Biochemist: The site's standout residue is a loop isoleucine, a greasy side chain among polar neighbours, which both antibody chains touch. The target is a T9SS type A sorting domain-containing protein from Flammeovirga, possibly just one domain: MLLKKIKRSKKKNTSQNKWMVYPTLVYDITKIHTPLPTDKFSICIKCINDKIIFESEGCGITDINMSKFDKGIYNIYIHYKGGQYYSRVLKR

The starting antibody Fv is: VH: QVQLVQSGAEVKKPGASVKVSCKASGYTFTSYAISWVRQAPGQGLEWMGVINSDNGTDYAQKLQGRVTMTTDTSTSTAYMELRSLRSDDTAVYYCARLSKIGFDVWGQGTTVTVSS VL: DIQMTQSPSSLSASVGDRVTITCRASEDIHAILSWYQQKPGKAPKLLIYAADDLETGVPSRFSGSGSGTDFTLTISSLQPEDFATYYCQQLQDNFTFGQGTKLEIK

A model of the two together, with the target as the first chain:
Amino acid sequence: MLLKKIKRSKKKNTSQNKWMVYPTLVYDITKIHTPLPTDKFSICIKCINDKIIFESEGCGITDINMSKFDKGIYNIYIHYKGGQYYSRVLKR
Amino acid sequence: QVQLVQSGAEVKKPGASVKVSCKASGYTFTSYAISWVRQAPGQGLEWMGVINSDNGTDYAQKLQGRVTMTTDTSTSTAYMELRSLRSDDTAVYYCARLSKIGFDVWGQGTTVTVSS
Amino acid sequence: DIQMTQSPSSLSASVGDRVTITCRASEDIHAILSWYQQKPGKAPKLLIYAADDLETGVPSRFSGSGSGTDFTLTISSLQPEDFATYYCQQLQDNFTFGQGTKLEIK
């Protein structure tokens, strides 16, 4: 099921479970922040118009290089054991 | 040229339904979502919802339960249906293409008048 | 839903004036904000996206600024064709619009 139902890119959700995507204003690199350095996840990045443009996997705090992405608004979906996390970012 | 062309004006009675079409041309229809926006006479723009190419939808909370958005990819056409019409649903209804930067292409608008 | 509040609701200005329209979001939208121009009887037109990036074909007298919750649209030297209503729109969570600012040319 799509992450829209649990999209909490704001303070309440991110501060409790410590999953974050930061910065959300991205020139080159954004980071996936995990609660534990051993946390594994998969990531799917879609344009705001819902086209998938990037898929990958990571463990612990992971850099996502967006330097080659076109300017625009992107949805970042993160799937991990026990849950999902969603953030919207602006690529400049 | 990228273009969205909408169906013609509608006059409806309260309690009826209306279905507005939005035909896209000049781009790959399945690569962009379509959003619907309405504007009551003399009022501002009100976002109604969005439908992506896989028919996933997200509706404005105010309209949840009364609105249905669909697409027909074979004709590159998006549809918005609003049910249980009231007089305050009188508005111009716009479709707009959602690009990675926002609503970059708009239809010409469809006037829907709800009167008894 | 994120509420967008524009100020002022209307203003009058002369050709050549510098005008500023403001938009406030009810919560942090970072820089995910667009500005639209709408002339009477016509569909809105995208002017600015990402708070400060001009859409193709938009005159350079238009500029945007801001981040977080407070944003501005500036027209540096008002022209007669700039008579219109201006809307901000957040795209952070859904796609809600401000209530609009009507700009009248004296």

Structural biologist: Plausible as they may be, the structures and binding effects here are only predictions. Numbering is sequential along each chain. Antibody residues carry VH or VL, and the rest are the target's.

That isoleucine, I48, meets VH L98, VL L91 and VL F95. VL I32 covers the strand residues I73, R88 and L90, while VL D52 and VL D53 form salt bridges with R92 and K71.

Biochemist: Take VH K100→R/VL D93→S. The lysine in CDR-H3 shares a backbone hydrogen bond with I73, and the aspartate in CDR-L3 grazes R88. Upgrade or downgrade?

Structural biologist: Neither, a predicted sideways move, so the baseline stays. VH R100 keeps the backbone bond, adds a salt bridge to D70 and hydrogen-bonds to K71's backbone. VL S93 still only grazes R88. The extra contacts bring no evident benefit.

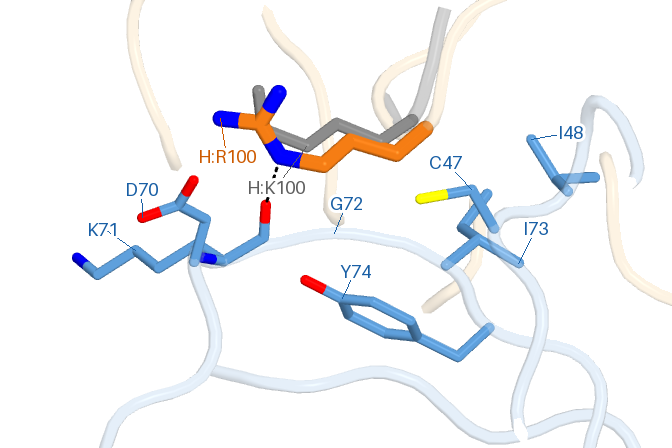
VH K100→R near D70, K71 and I73, with the old side chain gray, the new one orange and target residues blue. Only one of the repeated predictions is pictured each time, with dashes for its possible hydrogen bonds; the text follows the consensus of the predictions, so the two can differ.

Biochemist: Now VH S31→D/VL H30→N, in the first CDR of each chain. The serine's backbone hydrogen-bonds to N49, and the histidine leans on T24 and hydrogen-bonds to it. The effect?

Structural biologist: Positive, as predicted binding goes, and this becomes the baseline. VH D31 keeps the N49 bond and gains a salt bridge to K51, while VL N30 bonds to T24's backbone. The charge pairing is an appealing explanation, but either mutation could be responsible.

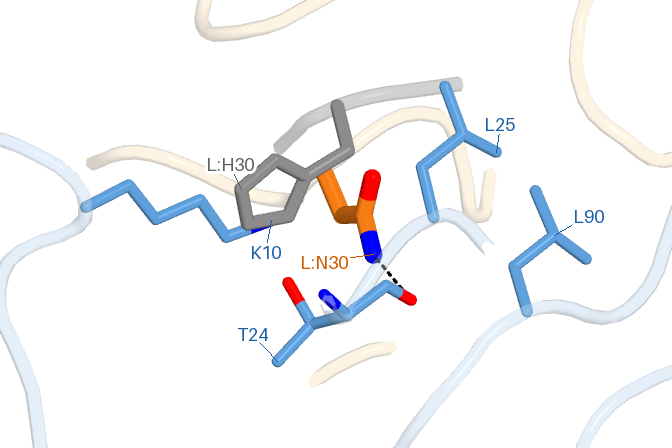
VL H30→N beside K10, T24, L25 and L90.

Biochemist: In this baseline, VH K100 also forms a salt bridge with D70, and VL I32 of CDR-L1 still covers I73, R88 and L90. Does VH K100→E/VL I32→T strengthen the hold?

Structural biologist: No, predicted binding gets far weaker, with no reliable pose to inspect. Glutamate may repel D70, and the smaller, more polar threonine probably covers the hydrophobic patch poorly.

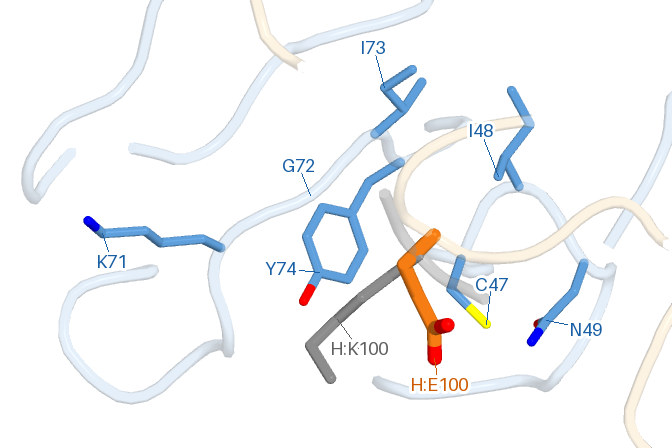
VH K100→E near I48, K71 and I73.

Biochemist: What happens with VH S99→Y alone? That CDR-H3 serine just brushes I48.

Structural biologist: Modelled binding drops sharply, and no convincing complex emerges. Presumably there is no room for a ring here, however little the serine touches.

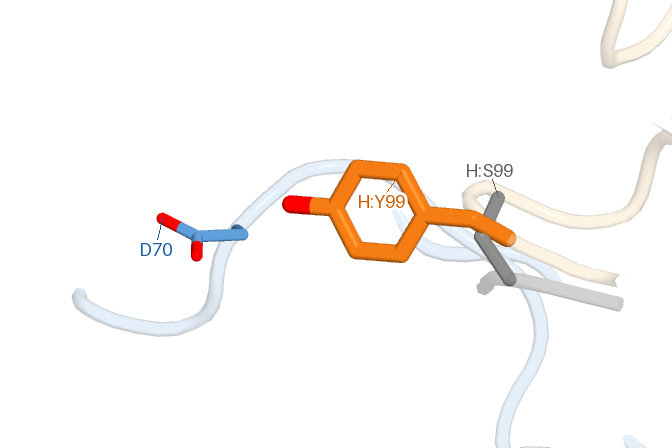
VH S99→Y laid onto the baseline pose, with D70.

Biochemist: Should I worry about VH G56→M/VH S99→M? The glycine in CDR-H2 has no steady contact, and the serine is the one beside I48.

Structural biologist: Yes, binding is predicted to worsen greatly, and the pose is uncertain. Crowding at VH 99 would fit the tyrosine result, though VH M56 may share the blame.

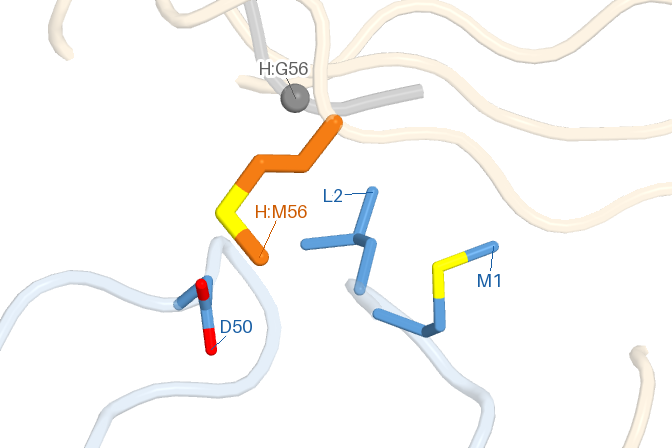
VH G56→M near M1, L2 and D50.

Biochemist: And VH G56→A by itself, adding a methyl to that unengaged glycine: upgrade or downgrade?

Structural biologist: Neither in the predictions, so the baseline stands. VH A56 grazes K5. Salt bridges appear elsewhere, from VH D58 to R8 and VL D93 to K10, without a net gain. A small side chain seems tolerated here.

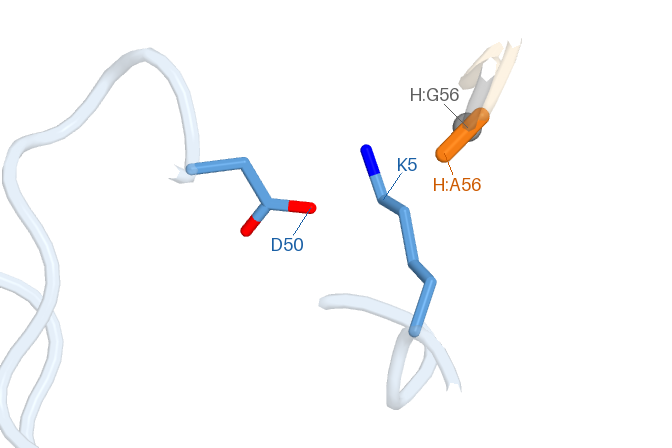
VH G56→A near K5 and D50, with the baseline antibody laid onto the mutant's pose.

Biochemist: Next, VH G56→T/VH K100→N. The glycine has no steady partner, while the lysine has its D70 salt bridge and I73 backbone bond. The effect?

Structural biologist: Positive in the model, and both mutations enter the baseline. VH N100 gives up D70 but keeps the backbone bond, nestles against C47 and G72, and hydrogen-bonds to the backbones of I48 and I73. VH T56 only skims D50. A short amide satisfying the target's main chain may be worth more than an exposed salt bridge, although its contribution isn't isolated.

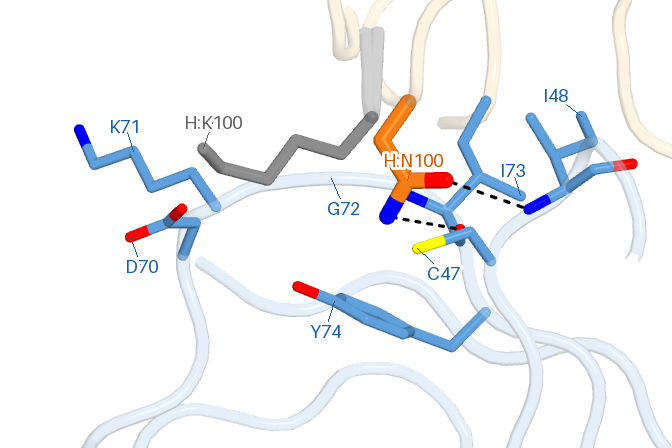
VH K100→N among C47, I48, D70, G72 and I73.

Biochemist: VL A31, in CDR-L1, lightly touches L90 and R92. Does VL A31→T tighten binding?

Structural biologist: No, it is computed to be far weaker, with no dependable pose. Threonine's branched side chain may be too wide here, or may disturb the loop carrying VL N30 and VL I32.

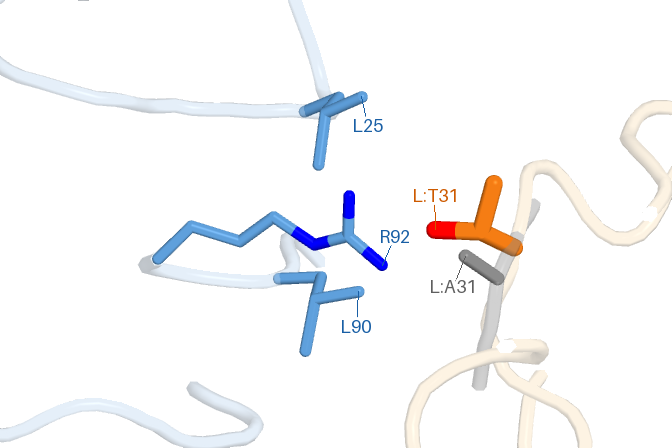
VL A31→T beside L25, L90 and R92.

Biochemist: What if we go with VH D31→S/VL N30→L? The aspartate holds N49 and K51, and the asparagine bonds to T24's backbone.

Structural biologist: Predicted binding falls steeply, and the antibody finds no trustworthy placement. Serine cannot form the K51 salt bridge, and leucine's side chain cannot hydrogen-bond. The starting design managed with VH S31, so I suspect the leucine more, without being sure.

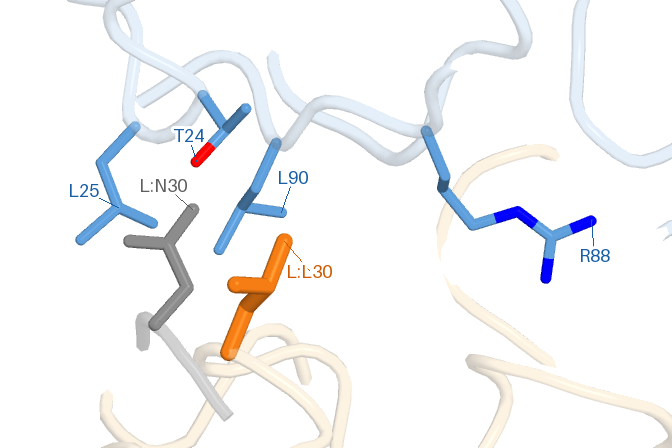
VL N30→L near T24, L25, R88 and L90.

Biochemist: Is VH L98→W/VL A50→Y cause for concern? The CDR-H3 leucine rests on I48. The CDR-L2 alanine rests on L90, with its backbone bonded to R92.

Structural biologist: Yes, binding is expected to be much worse, and no clear pose forms. Both positions already lie against the target, so either large ring could force the surfaces apart.

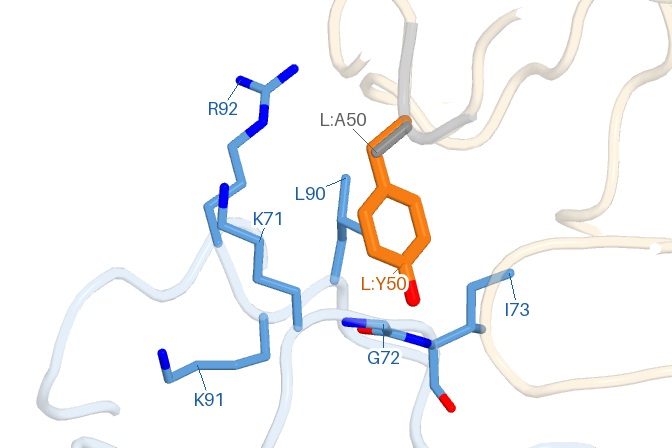
VL A50→Y laid onto the baseline pose, near I73, L90 and R92.

Biochemist: Consider VH D31→F/VH A33→L in CDR-H1. The aspartate engages N49 and K51, and the alanine sits against N49. Up or down?

Structural biologist: A predicted downgrade, so we keep the baseline. VH F31 retains the backbone bond to N49 but merely lies against K51. VH L33 touches L2 and N49, VL F95 picks up L3, and VH N52 loses its packing against D50. The added hydrophobic contact may not repay the lost salt bridge.

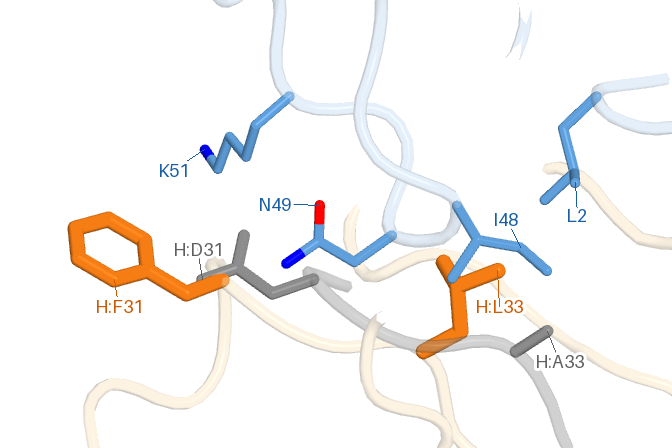
VH D31→F/VH A33→L with L2, I48, N49 and K51.

Biochemist: VH D54, in CDR-H2, sits close to D50, which has the same charge. A verdict on VH D54→S?

Structural biologist: Positive, by prediction, making it the new baseline. VH S54 has no steady contact, but the pose shifts, and VH N52 trades packing against D50 for a hydrogen bond to it. The gain probably comes from relieving repulsion between the carboxylates.

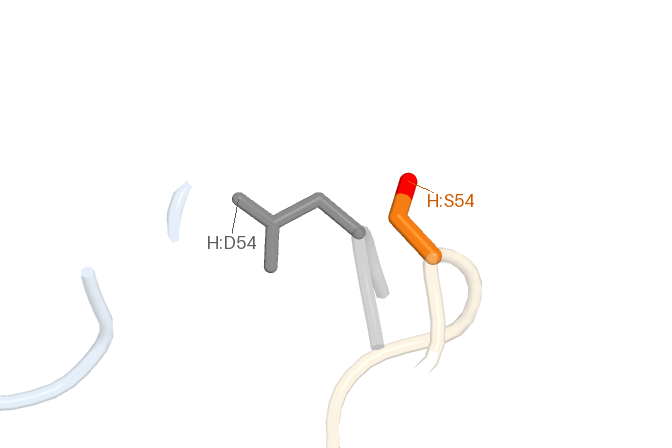
VH D54→S, with the previous baseline laid onto the mutant's pose and no target residue close enough to draw.

Biochemist: Does VH S99→Y/VL N94→V strengthen this baseline's grip? The serine still brushes I48, and the CDR-L3 asparagine has no steady contact.

Structural biologist: No, modelled binding is far weaker, without a credible pose. The tyrosine did the same alone, so it could explain the whole loss, and we learn little about the valine.

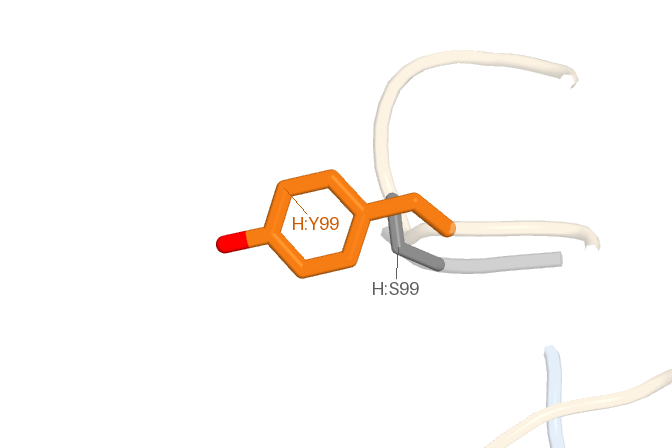
VH S99→Y, with no target residue close enough to draw.

Biochemist: What happens with VH N52→H/VL F95→Y? The CDR-H2 asparagine hydrogen-bonds to D50, and the CDR-L3 phenylalanine leans on I48.

Structural biologist: Predicted binding improves, and both join the baseline. VH H52 lies against N49 and D50, while VH S54 and VH T56 now hydrogen-bond to D50. VL Y95 keeps I48 and adds a hydrogen bond to R88, although VL Q92 loses its backbone bond there. Hydroxyls around the carboxylate and a ring with a polar tip both look suitable, but I can't divide the credit.

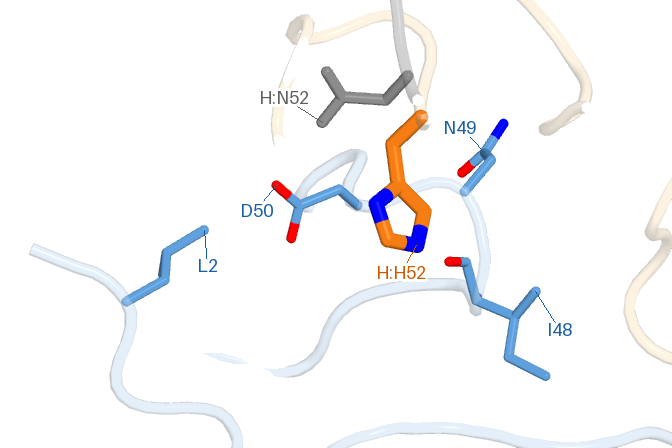
VH N52→H near L2, I48, N49 and D50.

Biochemist: Should VH D58→N/VL N30→G worry me? The CDR-H2 aspartate has no steady partner, and the asparagine now hydrogen-bonds to both T24's backbone and its side chain.

Structural biologist: Yes, binding is predicted to worsen, so the baseline stays. Neither new residue makes steady contact. VH N100 gains contact with C47, but VH T56 loses its bond to D50. Losing the T24 bonds is a likely cause, though VH N58 may contribute.

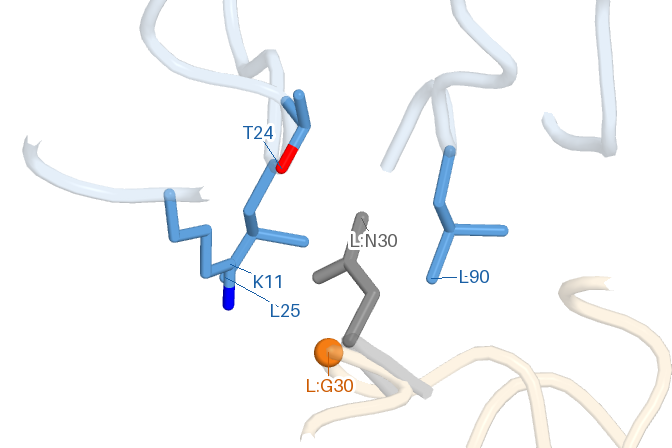
VL N30→G near K11, T24, L25 and L90.

Biochemist: Which design comes out best overall?

Structural biologist: The one carrying VH S31→D/N52→H/D54→S/G56→T/K100→N and VL H30→N/F95→Y. It has a confidently modelled interface and is predicted to bind far better than the start: VH: QVQLVQSGAEVKKPGASVKVSCKASGYTFTDYAISWVRQAPGQGLEWMGVIHSSNTTDYAQKLQGRVTMTTDTSTSTAYMELRSLRSDDTAVYYCARLSNIGFDVWGQGTTVTVSS VL: DIQMTQSPSSLSASVGDRVTITCRASEDINAILSWYQQKPGKAPKLLIYAADDLETGVPSRFSGSGSGTDFTLTISSLQPEDFATYYCQQLQDNYTFGQGTKLEIK

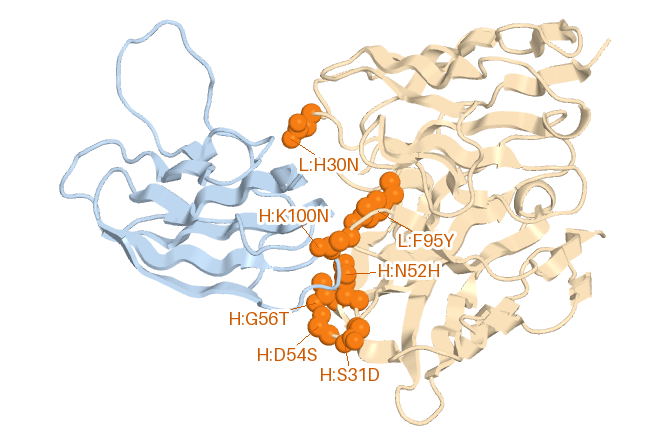
The whole final complex, with the target pale blue, the antibody pale orange and side chains that differ from the start as orange spheres.

Biochemist: So what does this target want from a binder?

Structural biologist: The predictions favor a snug hydrophobic core ringed by polar partners. VH L98 and VL Y95 cover I48, while VL I32, VL L91 and VL A50 cover the patch around I73 and L90. Asparagines suit VH 100, against the I48 and I73 backbones, and VL 30, against T24.

Acidic side chains at VH 31, VL 52 and VL 53 meet K51, R92 and K71, and VL Y95's hydroxyl meets R88. D50 is best served by histidine at VH 52 and neutral hydroxyls at VH 54 and VH 56. Several of these preferences rest on paired mutations or on residues never varied.

The clearest things to avoid are a negative charge at VH 54, bulk at VH 99 and branching at VL 31. Less certainly, the predictions disfavor large rings at VH 98 or VL 50, glutamate at VH 100, threonine at VL 32, and giving up the polar contacts at VH 31 and VL 30.